Client: The target is a recombinase from Fournierella massiliensis, or possibly one domain of it. Its sequence is: MKAVEKVKPDLDAIQPEKTLTGAVKGVTVEQVKELKAAVIRGAAAEQKVRELKVENQQLQQKIPSMKEKLKEAQERKRLENENRQLKVQVEYLEKDLSWERGISARLQEGIGAVLDFLDQHLPEQFRPLVEKARELLPVPEVQQPEREQERGHTWGGMEL

The starting binder is a 63-residue minibinder: SSEDDESAAEILARAIRMLRDMLYYMERDMRRTGNGGDEDAYEVFEEILEIFEEILKTLKEES

Here is the predicted structure of the unmutated complex.
Amino acid sequence: MKAVEKVKPDLDAIQPEKTLTGAVKGVTVEQVKELKAAVIRGAAAEQKVRELKVENQQLQQKIPSMKEKLKEAQERKRLENENRQLKVQVEYLEKDLSWERGISARLQEGIGAVLDFLDQHLPEQFRPLVEKARELLPVPEVQQPEREQERGHTWGGMEL
Amino acid sequence: SSEDDESAAEILARAIRMLRDMLYYMERDMRRTGNGGDEDAYEVFEEILEIFEEILKTLKEES
Repeated sequence: MKAVEKVKPDLDAIQPEKTLTGAVKGVTVEQVKELKAAVIRGAAAEQKVRELKVENQQLQQKIPSMKEKLKEAQERKRLENENRQLKVQVEYLEKDLSWERGISARLQEGIGAVLDFLDQHLPEQFRPLVEKARELLPVPEVQQPEREQERGHTWGGMEL
Repeated sequence: SSEDDESAAEILARAIRMLRDMLYYMERDMRRTGNGGDEDAYEVFEEILEIFEEILKTLKEES
């Protein structure tokens, strides 16, 4: 529209010179009208091309930012899945450790009962050995192995 | 040793078998999980087992 406005005044100044038969010097009135219309369409097309180029430029400038956001979203999703898997593994290992500590506690209680029985029923000459065993109690608590989980803020793995 | 009651040697032998069985399961679980965190406890139980075995051996030699 604006390009058409710039050209139209110049086009309106072009007037065909008619002969007695209605022909212009080498061109007809209809040829002049067609030329004026073609120039107007050309100007309008040029305006549309400029508008599309600006739109294309703006869209192309957005692409790097959108690609970076997509990459960040994919990485966040990957980390969320890994966090979920690690939490399940931690829960499984904690149940295993709790079960092992329960076995150790029951075994220690049984050992204590046997030591008490031996103190009551064996001759005094055995007391050094019974006391040596008793001095080993309590047994060290069963420990989780060294691990790289729980290094820090895994509770913030769902941070936004 | 008592004729009606389980003797101290019999009770101790049973305790040794139970302790050996539990140590076997503890060792197997450590291998399966790769868990070295209970080695200290395992070693103490193993030392207690050795003391029980020494007591039993002495009891049998004196009978």

What is the site like?

Consultant: It is a largely hydrophobic helical stretch, roughly target residues 103 to 136, followed by a loop. The binder meets it with two helices, the second beginning around its Asp38. All structures and binding outcomes here are predicted, with none measured.

Client: Each step makes its replacements in the running best, initially the starting binder. What do Leu12Ala, Asp38Glu and Glu47Pro do?

Consultant: Computed binding goes down sharply. No reliable complex emerges, so only the old contacts are available. Leu12 grazes target Val114 and Leu118, Asp38 lies against target Val142, and Glu47 against target Leu136. Proline at 47 probably disrupts the second helix, though its effect is not isolated.

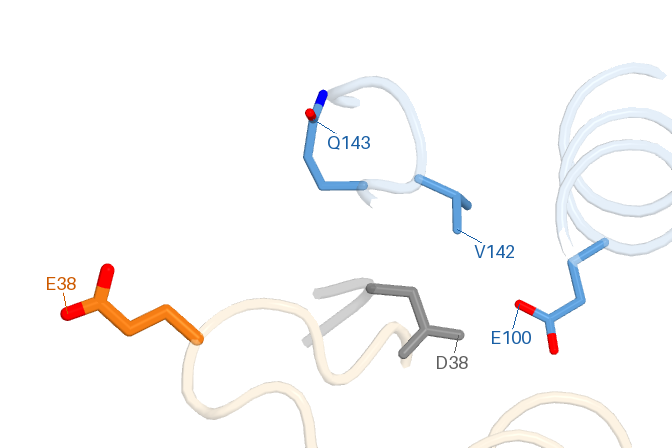
Asp38Glu overlaid on the earlier pose near target Glu100, Val142 and Gln143, with the old side chain gray, the new one orange and target residues blue. The close-ups each come from a single predicted structure, whose polar contacts are dashed; the text counts only contacts that most of the models share.

Client: What about Ile11Leu, Phe52Trp and Glu62Gln?

Consultant: The predicted effect is negative. Leu11 keeps target Phe117, and Trp52, in the middle of the second helix, adds target Ile111 to Val114 and Leu115. But Gln62 loses the hydrogen bond to target Gln125, and binder Gly37 loses its backbone bond to target Gln143. The bulkier ring may disturb the fit along the helix.

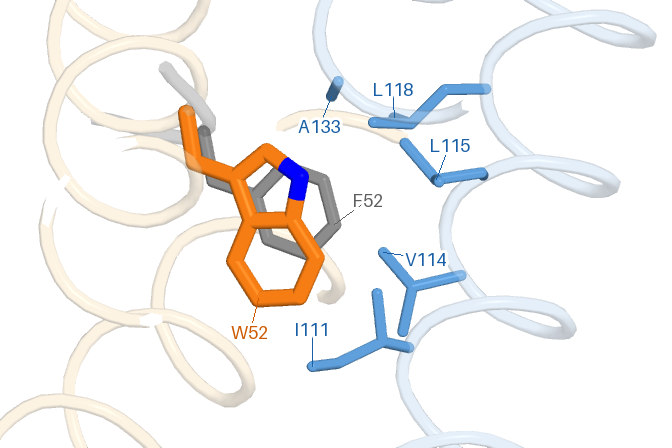
Phe52Trp beside target Ile111, Val114 and Leu115.

Client: And Leu19Ile, Tyr25Trp and Thr58Arg?

Consultant: Computed binding goes up, making this the running best. In the first helix, position 19 moves from target Leu107 to Ile111, and Trp25 reaches target Glu100 and Trp155, where tyrosine had no lasting contact. In the second, Arg58 adds target Leu129 to Phe126, plausibly using its long aliphatic stem. Any of these could contribute.

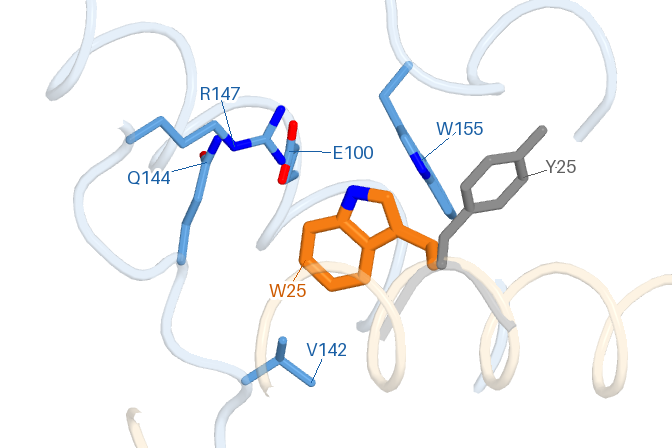
Tyr25Trp near target Glu100 and Trp155, with the old binder overlaid on the new pose.

Client: How do Met26Gln, Phe45Tyr and Leu59Ala fare?

Consultant: Their predicted effect is strongly negative, and the binder sits differently. Gln26 only skims the target, while Tyr45 gains a hydrogen bond to target Gln108. Near the binder's C-terminus, Ala59 gives up most of leucine's contact with target Leu122 and Phe126, which may loosen that end.

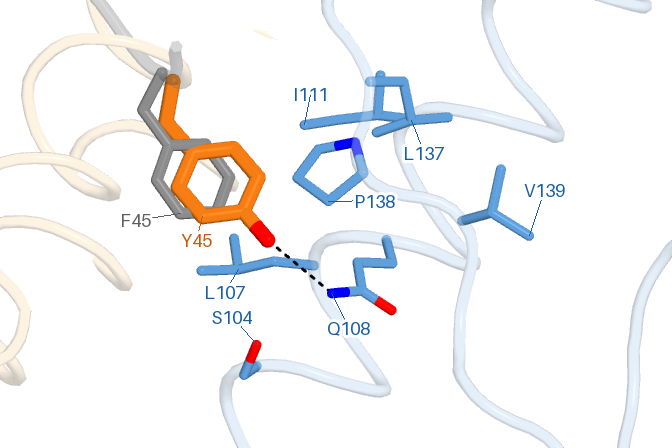
Phe45Tyr among target Leu107, Gln108, Ile111 and Pro138.

Client: What happens with Phe52Trp, Ile55Met and Arg58Lys?

Consultant: Computed binding goes down a long way, with no dependable pose. The originals line one face of the second helix: Phe52 against target Ile111, Val114 and Leu115, and Ile55 and Arg58 against target Phe126 and Leu129. A larger ring beside a more flexible methionine may spoil that fit.

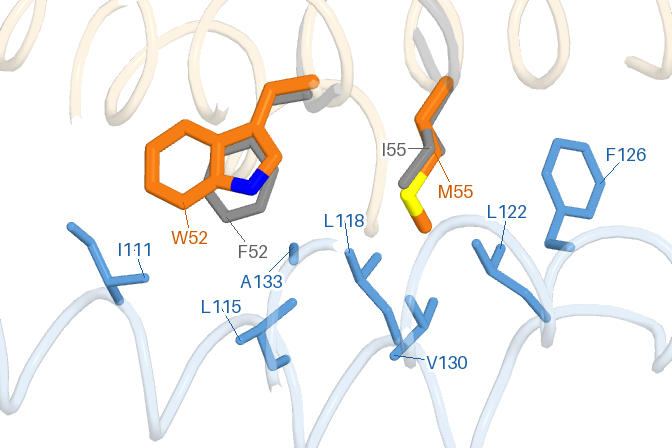
Phe52Trp and Ile55Met overlaid on the earlier pose near target Ile111, Leu115 and Phe126.

Client: Take Asp21Trp, Ala41Pro and Phe45Leu.

Consultant: The predicted effect is heavily negative, and the placement is uncertain. Removing Asp21 should relieve repulsion from target Glu159. However, proline enters the second helix beside target Pro140, and leucine offers less surface than the ring that covered target Leu107, Ile111 and Val139. Either could outweigh that relief.

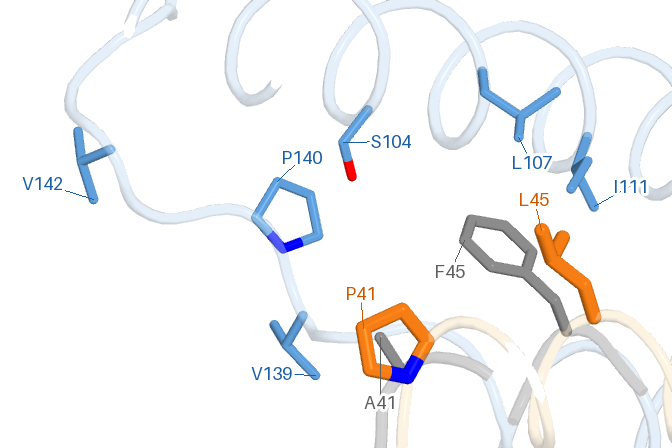
Phe45Leu and Ala41Pro near target Leu107, Ile111, Val139 and Pro140.

Client: What of Ala8Phe, Met18Ala and Ala41Trp?

Consultant: Computed binding goes down steeply, leaving no trustworthy complex. Ala8 lightly touches target Phe117, Leu118 and Leu122, and Ala41 the target loop around Pro140, so large rings may not fit at either. Ala18 also removes a side chain that rested on target Leu107.

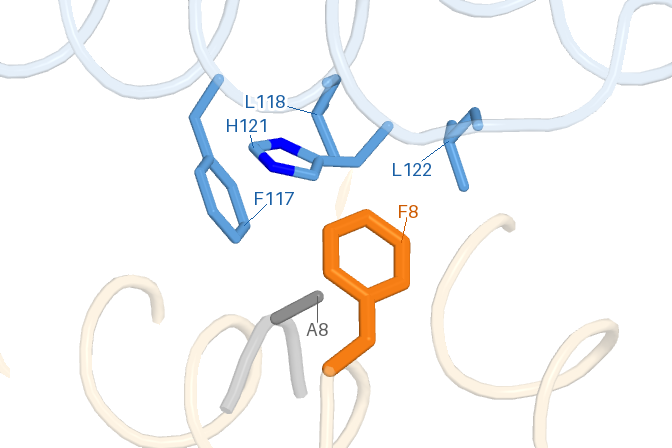
Ala8Phe near target Phe117, Leu118, His121 and Leu122.

Client: And Ser7Thr, Ile11Leu and Met18Ala?

Consultant: Here the predicted effect is positive, and this becomes the running best. Thr7, with its extra methyl, reaches target Phe117, which serine did not. Leu11 keeps target Val114 and Phe117, while Ala18 largely lets go of target Leu107. Binder Ala8 also settles against Phe117, and binder Asp4 hydrogen-bonds to target His121. A better-seated start to the first helix may explain the gain.

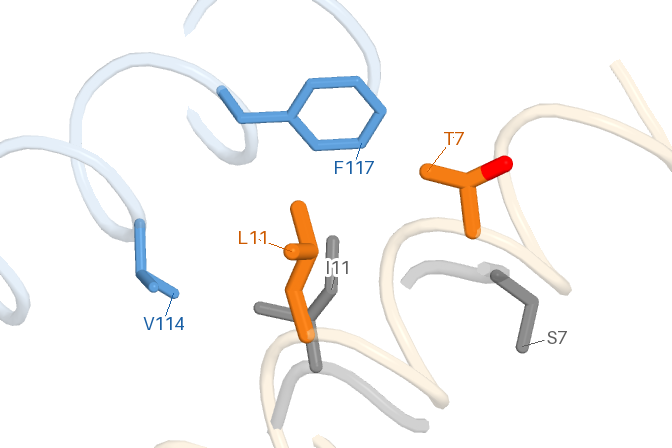
Ile11Leu and Ser7Thr beside target Val114 and Phe117.

Client: What do Val44Met and Phe45Tyr give?

Consultant: Computed binding is about level, so the running best stays. Tyr45's hydroxyl bonds to target Ser104 and Gln108. Met44 keeps target Leu136 but trades Val139 and Pro140 for Gln108 and Pro138, and binder Asp40 also leaves Pro140. The new bonds and the lost loop contacts may cancel.

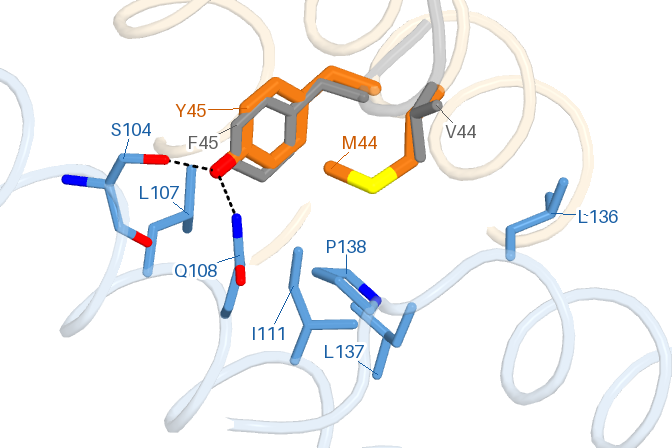
Phe45Tyr and Val44Met near target Ser104, Gln108, Leu136 and Pro138.

Client: How about Ala41Tyr, Ile51Thr and Ile55Leu?

Consultant: The predicted effect is very negative, with no credible pose. Thr51 puts a smaller, polar group where isoleucine met target Leu129, Lys132 and Ala133. Leu55 changes the shape facing target Phe126 and Leu129, and Tyr41 may crowd the target loop. Their shares cannot be separated.

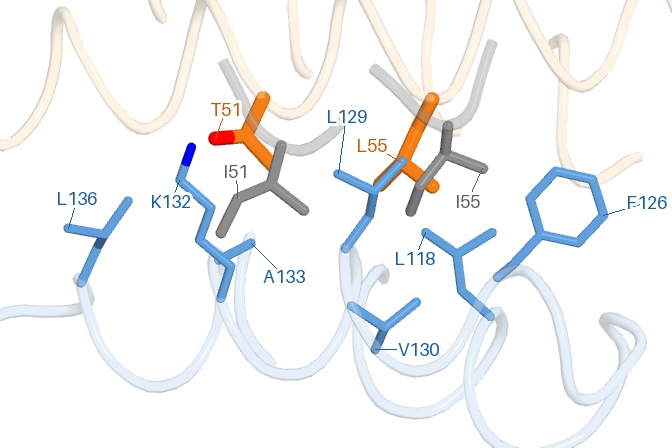
Ile55Leu and Ile51Thr near target Phe126, Leu129, Lys132 and Ala133.

Client: What about Asp29Phe with Phe45Tyr?

Consultant: The predicted effect is neutral, and neither is kept. Phe29 removes a negative charge near target Asp96 and Glu100 but finds no stable partner. Tyr45 retains the ring's contacts and bonds to target Ser104. These changes look helpful, so the contacts do not explain the flat result.

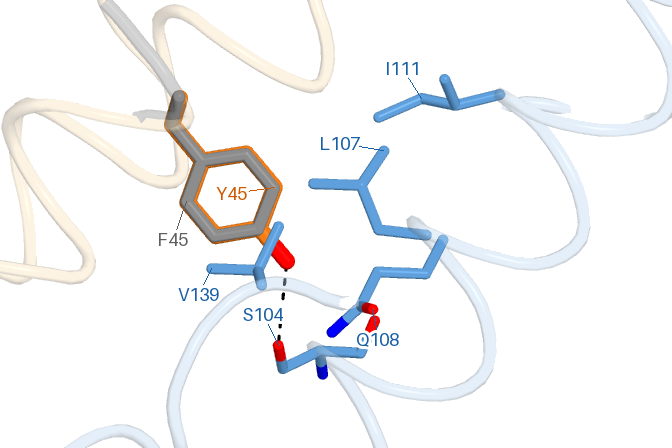
Phe45Tyr near target Ser104, Leu107 and Ile111, with the old binder overlaid on the new pose.

Client: And Ala13Lys with Phe45Tyr?

Consultant: Computed binding goes up, and this pair joins the running best. Tyr45 bonds to the side chain and backbone of target Ser104 while still covering Leu107, Gln108, Ile111 and Val139. Binder Asp38 gains a bond to the backbone of target Gln143, and both it and binder Asp29 are now clear of target Glu100. Position 13 has no lasting target contact either way, but lysine may help indirectly on this acidic binder. Tyrosine's earlier pairings bring no gain, so it cannot take sole credit.

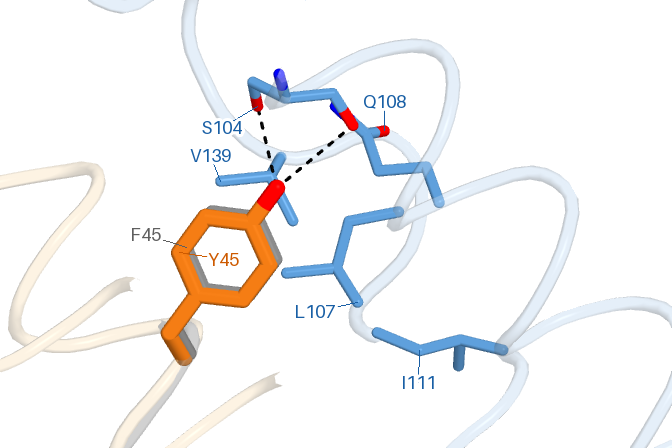
Phe45Tyr beside target Ser104, Gln108 and Val139, with the old binder overlaid on the new pose.

Client: What comes of Ala15Leu, Ile55Phe and Arg58Val?

Consultant: Computed binding goes down drastically, and no pose is convincing. Ala15 just brushes target Val114, perhaps with little room for leucine. Facing target Phe126 and Leu129, Phe55 adds bulk while Val58 loses reach and favors a helix less. Every step altering Ile55 so far fares badly, though never with that replacement alone.

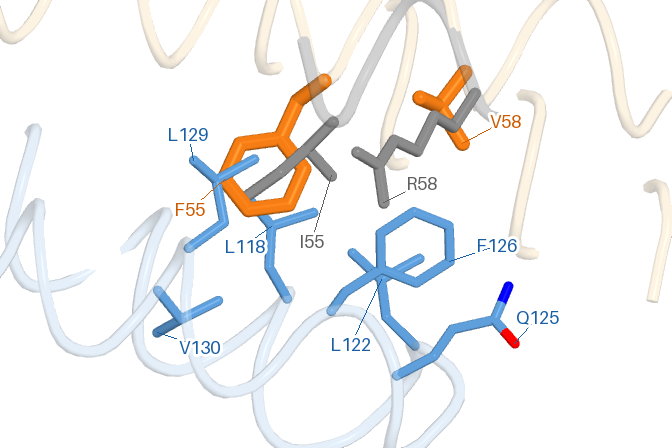
Ile55Phe and Arg58Val near target Phe126 and Leu129.

Client: Consider Trp25Phe, Asp38Val and Tyr45Phe.

Consultant: Their predicted effect is negative. Trp25 has no persistent target contact by now, and Phe25 only grazes target Met158. Val38 keeps target Val142 but loses the bond to Gln143, although binder Gly37 picks one up. Phe45 keeps the ring's packing but cannot bond to target Ser104. Losing these side-chain hydrogen bonds is a plausible cause.

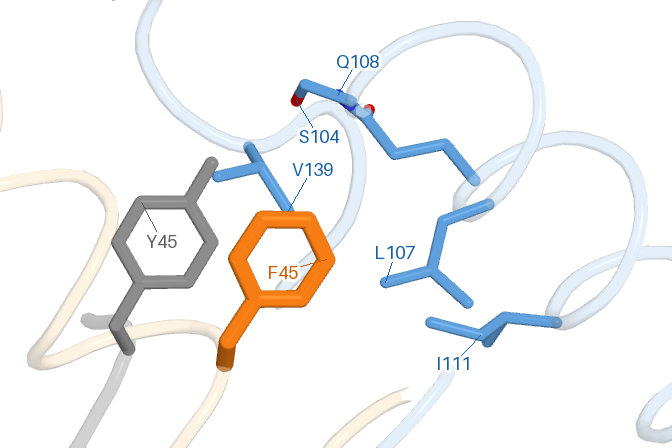
Tyr45Phe near target Ser104, Leu107, Gln108 and Ile111.

Client: What do Asp5Pro, Leu59Met and Glu62Leu do?

Consultant: Computed binding hardly moves, so the running best stands. Pro5 lies near the binder's N-terminus, where proline is easier to accommodate and aspartate only skimmed target Leu122. Met59 preserves contact with target Leu122 and Phe126. Leu62 keeps Phe126 but drops the bond to target Gln125. That bond may be dispensable, or offset by new first-helix contacts around target Trp155 and Met158.

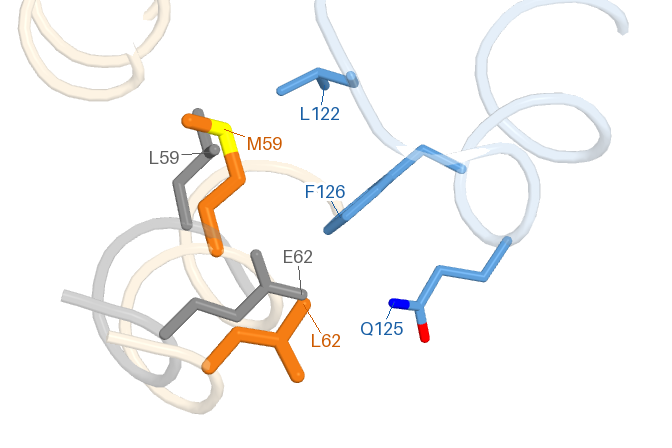
Leu59Met and Glu62Leu beside target Leu122, Gln125 and Phe126.

Client: How do Ile19Leu, Asp29Tyr and Arg58Thr turn out?

Consultant: The predicted effect is negative. Ile19 spans target Leu107 and Ile111 in the running best, whereas leucine holds only Ile111. Thr58 keeps target Phe126 but loses Leu129. Tyr29 removes a charge near target Glu148 without forming a contact. This reverses two replacements from the third step, supporting their value without separating them.

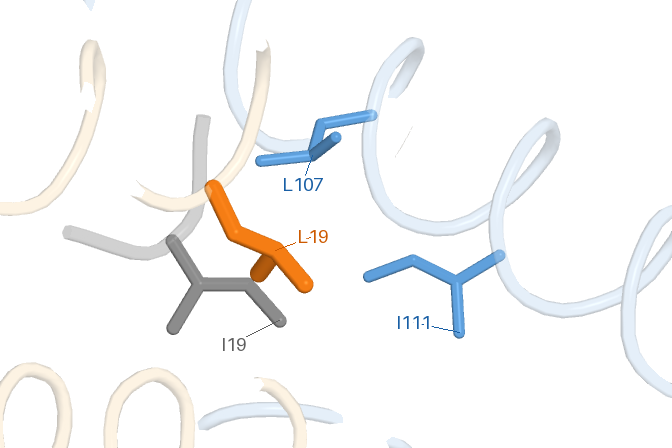
Ile19Leu beside target Leu107 and Ile111.

Client: What about Asp4Asn, Ala8Trp and Leu11Met?

Consultant: Computed binding goes down greatly, and the binder changes position. Asn4 loses the bond to target His121, and Met11 keeps target Phe117 but loses Val114. Trp8 adds target Leu118 and His121 to Phe117 and Leu122, yet binder Thr7 leaves Phe117 and distant binder Asp38 loses its loop contacts. The ring may gain its contacts by levering the binder aside.

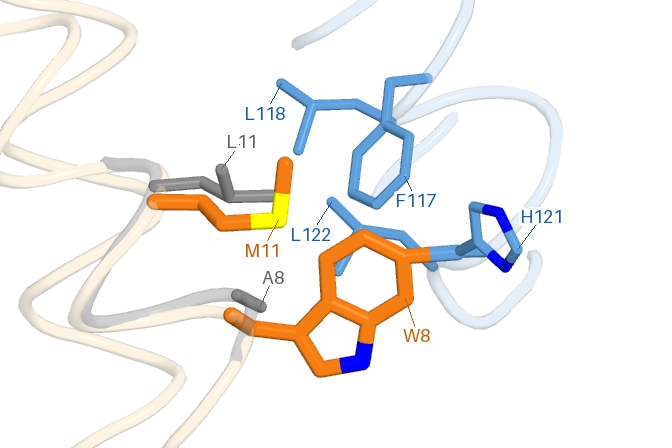
Ala8Trp among target Phe117, Leu118, His121 and Leu122, with the old binder overlaid on the new pose.

Client: And Ala8Leu, Phe52Trp and Glu54Asn?

Consultant: The predicted effect is strongly negative, with no reliable placement. Ala8 fits against target Phe117 and Leu122, and Phe52 against target Ile111, Val114 and Leu115, so enlarging them may overfill the interface. Asn54 is shorter and less helix-friendly than the glutamate lying along target Leu129.

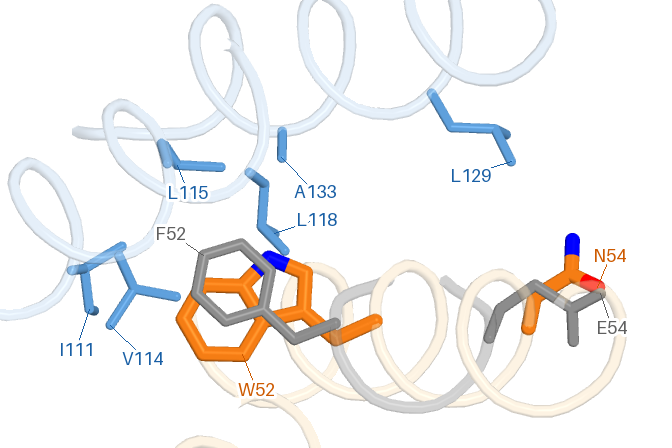
Phe52Trp and Glu54Asn near target Ile111, Val114, Leu115 and Leu129.

Client: Which design is best overall?

Consultant: The one from the twelfth step, carrying Ser7Thr, Ile11Leu, Ala13Lys, Met18Ala, Leu19Ile, Tyr25Trp, Phe45Tyr and Thr58Arg. Its computed binding is far above the start's, and its interface is confidently predicted. Its sequence is: SSEDDETAAELLKRAIRAIRDMLYWMERDMRRTGNGGDEDAYEVYEEILEIFEEILKRLKEES

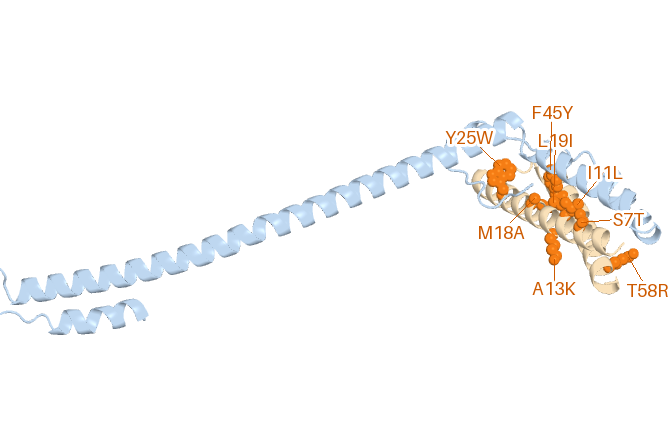
The whole final complex, with the target pale blue, the binder pale orange and side chains that differ from the start as orange spheres.

Client: So what does this target want from a binder?

Consultant: The predictions favor a closely fitted hydrophobic face. On the binder's first helix, that means Thr7, a small Ala8 and Leu11 around target Phe117, Leu12 against target Leu118, and branched Ile19 against target Leu107 and Ile111. On the second, it means aliphatic Val44, Ile48, Ile51 and Ile55, aromatic Tyr45 and Phe52, a long side chain such as arginine at 58, and leucine or methionine at 59.

They also favor hydrogen bonds at the margins, from binder Asp4, Asp38 and Tyr45 to target His121, Gln143 and Ser104 respectively.

They disfavor bulk at binder positions 8 and 41, tryptophan at 52, proline within the second helix, and shrinking the hydrophobic residues at 45, 51 and 59. Because the replacements come in groups, each of these preferences is an inference.